Designing a nanobody for the arginine-lined edge of TonB

The target is the energy transducer TonB from Pseudomonadota, a protein that helps power transport across the bacterial outer membrane. The site poses a mixed chemical problem. One part is a β-strand rich in arginine, whose backbone can pair with a binder loop and whose side chains carry positive charge. Around it lie a tryptophan, a tyrosine, several glutamines and, off to one side, a pair of acids. A binder has to satisfy all of these at once. Nothing here was tested in the lab: the structures and the effects on binding alike are a model's predictions.

The target sequence is: MRWLRQPNGDDYVRFYPQRAMERDQEGSATVECIVDANGRLSCTIISEDPPGWGFGEATLRIARQFQVAPQTSDGRPTQGGRIRRTIRWQLQ

The starting binder, a nanobody numbered sequentially along its chain, is: EVQLVESGGGLVQPGGSLRLSCAASGRTSSLSTMAWFRQAPGQEREFVAGISVSRGGTLYADSVRGRFTNSRDNSKNTLYLQMNSLRAEDTAVYYCAAAGYGYLAIDDDADLYDYWGQGTLVTVSS

A model of the two together, with the target as the first chain:
């Protein structure tokens, strides 16, 4: 995907669920997104593992940091495109 | 700076196995995630597998789960990808990638990885 804007490392720190960070909990989430007219991602949570720690919401917040270029590399519009994203949230 | 060097690509028959290696050198203590991506002709780069440097947690693309195993030898700073039950659609150039410290995720988006190797070609053909 061609990105005009994307998250940075600080965003992953800011959005790591607070209770999960305090409890040394890692986890993953999958979201499915549609590219809107402004190149932003409008997403829904498909899965969380484990549930109940906020990883789905964290992944939605990361997805909001993206802005997609208006055309694909072969020149087609990106609005309405579907993107599935999976993030495994890890601690160091 | 971090340098990544892949090896182990080659020609293999469908159903066969191959093991890729990625040797990391330089400021490797700054890495949080290492991953494999692949790119077939005419396709965008696709996430294959990722691993946490410090904790060893893994993430796999659905297309390879159960067939590929990502692992790391901390003593050698080397990432491995064991590929079993290979199929023609696995044919691609495989790239090793890495993301820096403070990156609290294994993310399947290639653009979030700071360091890349030059790639190693895997061809699955009769």

In the starting model, two binder loops do most of the work. In CDR2, R55 forms salt bridges with the target's D24 and E26, while L59 rests on T86 and R88. In CDR3, the backbone pairs with the target strand at T86 and R88, and D107 and D108 offer negative charge to the target's R85. Nearby, D109 and D111 hydrogen-bond to the target's W3. Each mutant below is compared with the baseline, the best design so far.

The first mutant is Y101M/L112Y, both edits in CDR3. In the baseline, Y101 sits against the target's Q92, and L112 lies on Q6 and P7. Against the target, Y101M/L112Y makes for an unchanged binder, by the model's prediction. M101 loses its steady contact and Y112 moves to the target's Y12, while D108 gives up its salt bridge with R85. The new contact between two aromatic rings may offset what is lost. The baseline stays.

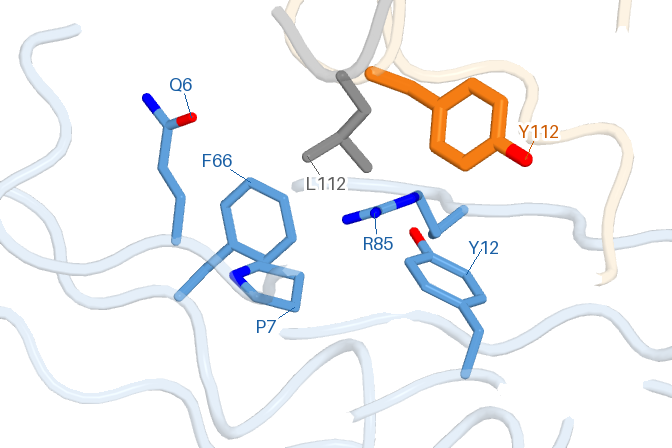
Close-up of L112Y, with the old side chain in gray, the new one in orange and the target's Q6, P7, Y12, F66 and R85 in blue. Only one of the repeated predictions is pictured each time, with dashes for its possible hydrogen bonds; only those that persist from model to model count as bonds in the text.

The second mutant, R55L/Y101L/D107E/D109G, touches both loops. R55 holds the target's D24 and E26, Y101 meets Q92, D107 bridges to R85 and hydrogen-bonds to Y12, and D109 contacts W3 and R85. Seemingly, this variant's predicted affinity for the target, compared with that of the baseline, is far lower. The model settles on no trustworthy arrangement, so there are no new contacts to read. One likely problem is R55L, which puts an uncharged side chain opposite two acids, but the four edits cannot be separated. The baseline stays.

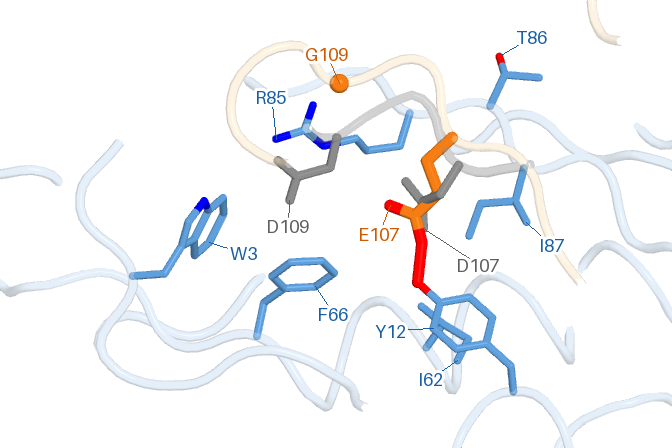
Close-up of D107E and D109G, with the target's W3, Y12, I62, F66, R85, T86 and I87.

Next comes Y103I/L104R/D108S/L112E, all in CDR3. Y103 lies on the target's Y12, and L104 on V13, Y16 and Q92. D108 bridges to R85 and hydrogen-bonds to T86, and L112 covers Q6 and P7. Predicted affinity for the Y103I/L104R/D108S/L112E variant goes up, and by a large margin. I103 now meets V13 and Q92, S108 keeps its hydrogen bonds to T86, and E112 packs on F66 and bridges to R85. R104 keeps a backbone hydrogen bond to Q90. The negative charge of E112 probably suits R85 and makes up for the one lost at 108, though the gain belongs to the set. This mutant becomes the baseline.

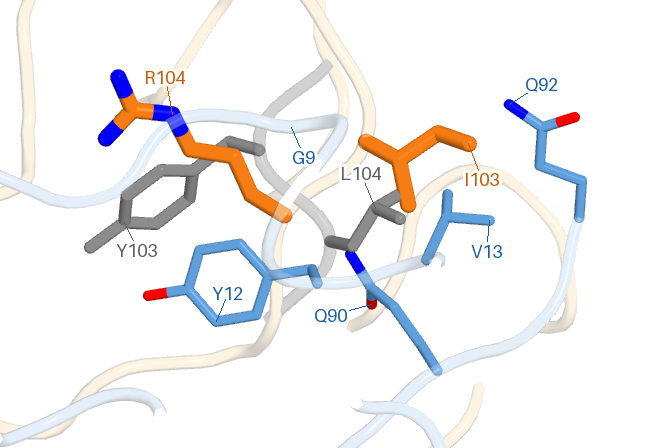
Close-up of L104R and Y103I, with the old binder laid onto the new pose and the target's G9, Y12, V13, Q90 and Q92.

The next mutant is S54A/R55Y/A105P. In the baseline, S54's side chain hydrogen-bonds to the backbone of the target's L91, R55 bridges to D24 and packs on L91 and Q92, and A105 rests on Y12. Applied to this binder, S54A/R55Y/A105P is predicted to be strongly detrimental to binding the target. Again the model commits to no pose. Tyrosine has no positive charge to offer D24, which may be part of the trouble. The baseline stays.

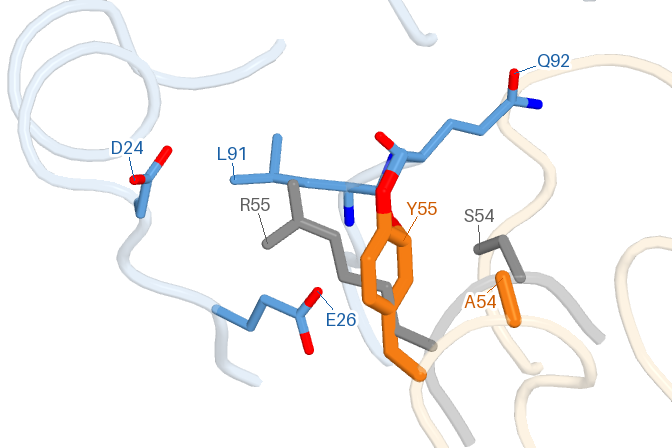
Close-up of R55Y and S54A, with the target's D24, E26, L91 and Q92.

S29F/S52G/A99R follows, with one edit in each CDR loop. S52 hydrogen-bonds to the target's Q90, while S29 and A99 make no steady contact. Against the target, S29F/S52G/A99R makes for a better binder, according to the prediction. F29 still makes no steady contact, G52 only grazes Q90, and R99 lightly meets Y12. I103 now packs on Y12 and R104 on Q92, but T33 and S54 lose their hydrogen bonds to Q90 and L91. Contacts are lost as well as won, so they don't clearly explain the gain. This mutant becomes the baseline.

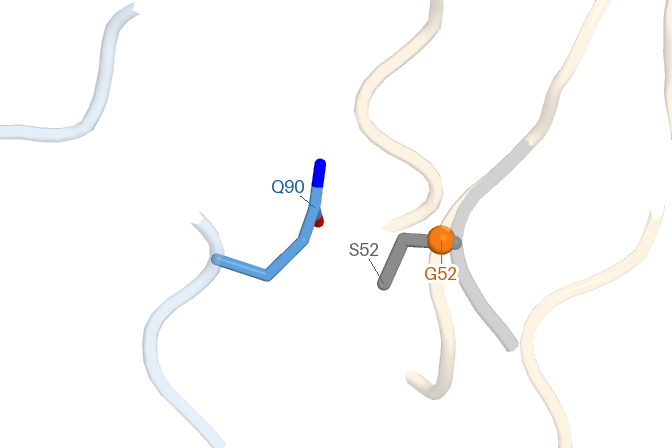
Close-up of S52G, with the target's Q90.

S108Y/E112D returns to CDR3. S108 sits against the target's T86, hydrogen-bonded through both backbone and side chain. E112 hydrogen-bonds to Q6, packs on F66 and bridges to R85. Seemingly, the S108Y/E112D variant's predicted affinity for the target, compared with that of the baseline, is far lower. No dependable pose emerges. A bulky tyrosine may not fit where a small serine sat close to the strand. The baseline stays.

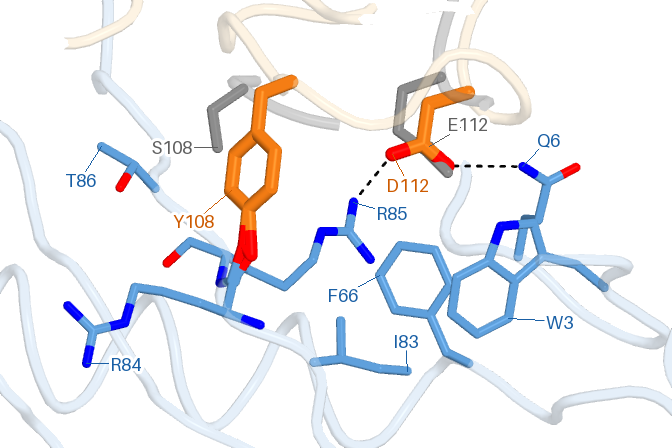
Close-up of E112D and S108Y, with the target's W3, Q6, F66, I83, R84, R85 and T86.

S54A/A105M/D109V/E112I combines four edits. S54 now only brushes the target's Q92, A105 packs on Y12, and D109 and E112 both form salt bridges with R85. Predicted affinity for the S54A/A105M/D109V/E112I variant goes down sharply, and its pose is unresolved. Losing two acids at once probably leaves the positive R85 poorly matched. The baseline stays.

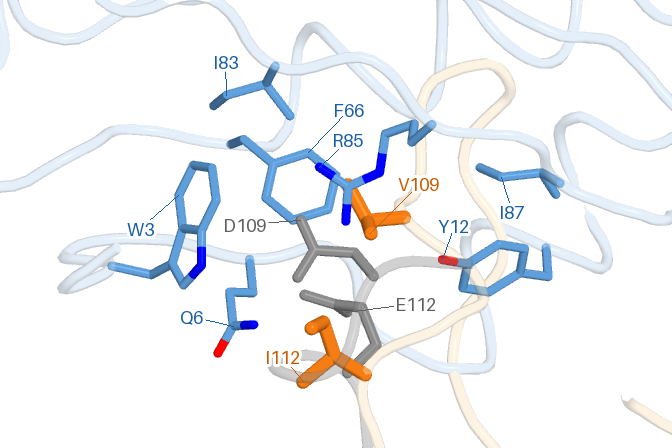
Close-up of E112I and D109V, with the variant laid onto the earlier design's pose and the target's W3, Q6, Y12, F66, I83, R85 and I87.

S54E/R104Q is a smaller change. S54 brushes the target's Q92, and R104 packs on the same residue. Applied to this binder, S54E/R104Q is predicted to be neutral for binding the target. E54 still brushes Q92, and Q104 still packs there while its backbone hydrogen-bonds to Q90. Glutamine is polar like arginine, which may be enough at this spot. The baseline stays.

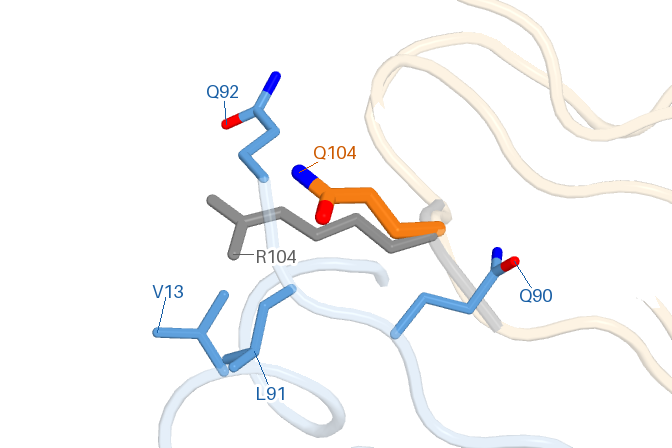
Close-up of R104Q, with the target's V13, Q90, L91 and Q92.

R99K/I106Y/D109L/D111Y changes four CDR3 positions. R99 lightly meets the target's Y12. I106 pairs with R88 through its backbone and packs on R88 and Q90. D109 bridges to R85, and D111 hydrogen-bonds to W3 and to the backbone of M1. Against the target, R99K/I106Y/D109L/D111Y makes for a much worse binder, the model predicts, and it yields no reliable pose. Tyrosine at 106 may simply be too large for the space isoleucine fills. The baseline stays.

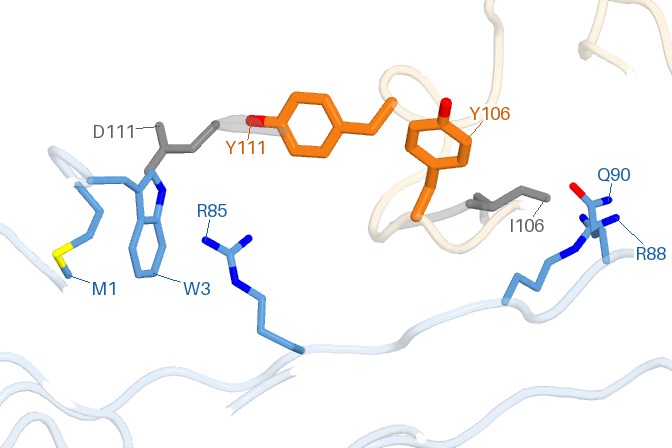
Close-up of I106Y and D111Y, with the target's M1, W3, R85, R88 and Q90.

I103M/S108N makes two modest swaps. I103 packs on the target's Y12, and S108 holds T86 through backbone and side chain. Seemingly, the I103M/S108N variant's predicted affinity for the target, compared with that of the baseline, is the same. M103 reaches N8 as well as Y12, and N108 keeps the serine's bonds and adds another to T86. Asparagine is still small and polar, which probably explains why it is tolerated. The baseline stays.

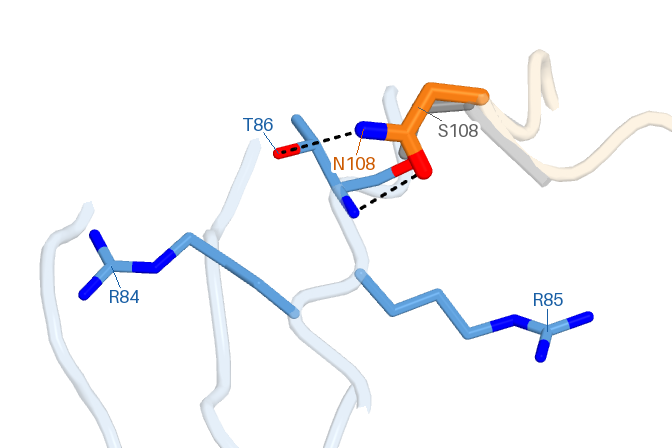
Close-up of S108N, with the target's R84, R85 and T86.

R55D/R99Y/D107T/D111R alters charge at every position it touches. R55 bridges to the target's D24, R99 lightly meets Y12, D107 bridges to R85, and D111 hydrogen-bonds to W3 and M1. Predicted affinity for the R55D/R99Y/D107T/D111R variant goes down by a large margin, with no pose to trust. R55D sets an acid facing an acid, which likely repels. The baseline stays.

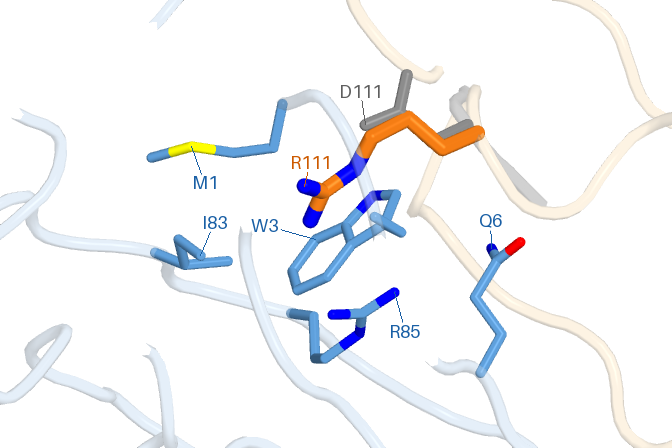
Close-up of D111R, with the variant laid onto the earlier design's pose and the target's M1, W3, Q6, I83 and R85.

R99I/I103Y/D109E/E112L brings back the original side chains at 103 and 112. R99 and I103 both meet the target's Y12, D109 bridges to R85, and E112 bridges to R85 and hydrogen-bonds to Q6. Applied to this binder, R99I/I103Y/D109E/E112L is predicted to be strongly detrimental to binding the target. This time the contacts can be read, and many are new: Y103 packs on N8, G9 and Y12, E109 reaches W3 and F66, and L112 covers Q6, P7 and F66. But the salt bridges from 109 and 112 to R85 are both gone, and that loss of charge pairing may outweigh the added packing. The baseline stays.

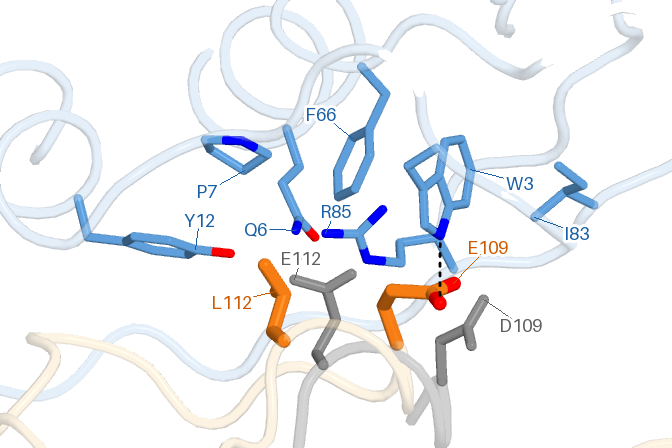
Close-up of E112L and D109E, with the target's W3, Q6, P7, Y12, F66, I83 and R85.

I103H/D111Y pairs two edits. I103 packs on the target's Y12, and D111 hydrogen-bonds to W3 and the backbone of M1. Against the target, I103H/D111Y makes for a far worse binder in the model's estimate. H103 loses its steady contact. Y111 still packs on M1 and W3 but makes neither hydrogen bond, so size seems a poor substitute for the acid's polarity. New contacts from T33, V53 and S54 to Q90 and Q92 don't rescue it. The baseline stays.

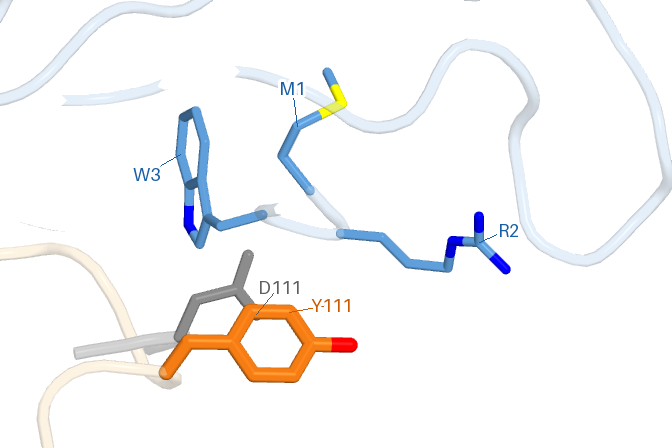
Close-up of D111Y, with the target's M1, R2 and W3.

R99L/G102M/I106M/D111N spans CDR3. R99 lightly meets the target's Y12, G102 skims G9, I106 packs on R88 and Q90, and D111 bonds to W3 and M1. Seemingly, this variant's predicted affinity for the target, compared with that of the baseline, is far lower, and the model finds no convincing pose. G102M adds a long side chain where there was none, which may crowd the loop. The baseline stays.

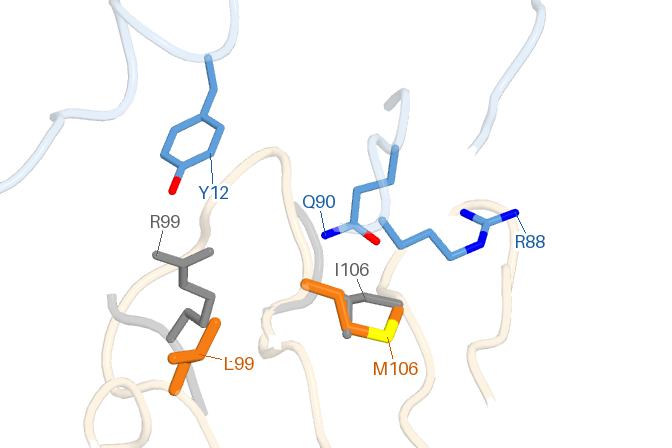
Close-up of I106M and R99L, with the target's Y12, R88 and Q90.

Y101G/D109Q makes two edits. Y101 has no steady contact in this baseline, while D109 packs on the target's R85 and bridges to it. Predicted affinity for the Y101G/D109Q variant goes up. G101 grazes G9, and Q109 packs on I83 and R85 while its side chain hydrogen-bonds to the backbone of R84. I103 also reaches N8, and R104 hydrogen-bonds to Q92. Glutamine's uncharged polar group may suit this stretch of strand while E112 still supplies charge to R85. This mutant becomes the baseline.

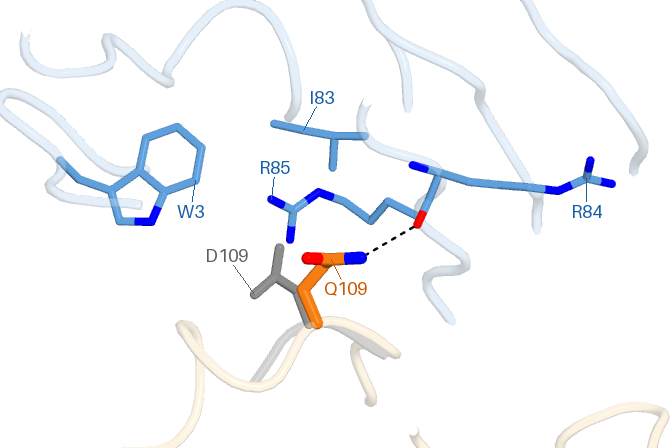
Close-up of D109Q, with the target's W3, I83, R84 and R85.

R55Y/S108H edits one residue in each main loop. R55 bridges to the target's D24 and E26 and packs on L91, and S108 holds T86. Applied to this binder, R55Y/S108H is predicted to be severely detrimental to binding the target, and no firm pose results. Tyrosine cannot replace arginine's charge opposite the two acids, a likely though unisolated cause. The baseline stays.

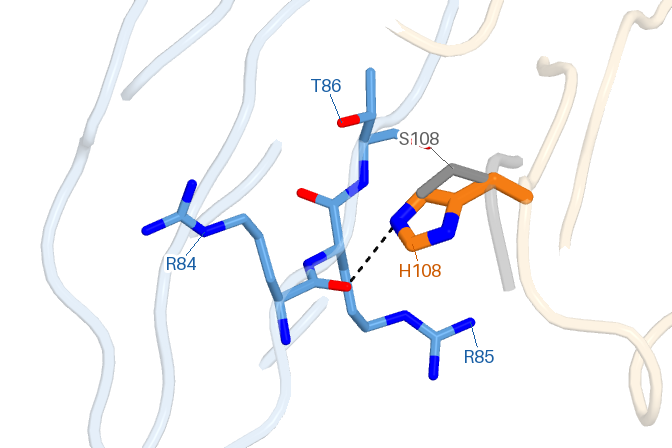
Close-up of S108H, with the target's R84, R85 and T86.

The best design overall is therefore the Y101G/D109Q mutant, which also carries the edits from the two earlier gains. It is predicted to bind far better than the starting design, and its sequence is: EVQLVESGGGLVQPGGSLRLSCAASGRTFSLSTMAWFRQAPGQEREFVAGIGVSRGGTLYADSVRGRFTNSRDNSKNTLYLQMNSLRAEDTAVYYCAARGGGIRAIDSQADEYDYWGQGTLVTVSS

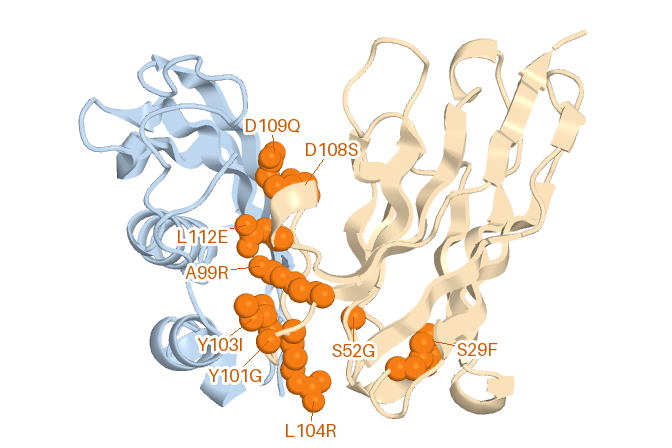
The whole final complex, with the target in pale blue, the binder in pale orange and the side chains that differ from the start as orange spheres.

What does this target want from a binder? Every mutant joined at least two edits, so these lessons are what the predictions favor, not proof about single residues. In CDR2, they favor arginine at 55, facing the target's D24 and E26; leucine, tyrosine and aspartate there appear only in mutants that fare far worse. In CDR3, they favor a small polar residue at 108 beside T86: serine serves well, asparagine seems tolerated, and tyrosine and histidine come only with large losses.

Around R85, the predictions favor keeping D107 and having glutamate at 112, with glutamine at 109 beside them. Avoid stripping several acids from this patch at once. D111 looks worth keeping for its hydrogen bonds to W3 and M1, since tyrosine, arginine and asparagine all sit in mutants with large losses. Isoleucine suits 106, against R88 and Q90, and isoleucine or methionine suits 103, near Y12. Alanine at 105 is best left alone, as proline and methionine appear only in failing sets. Position 104 seems more forgiving, accepting arginine or glutamine near Q92. Overall, the predictions favor matching charge at the two ends of the site and keeping side chains small where the loop pairs with the strand.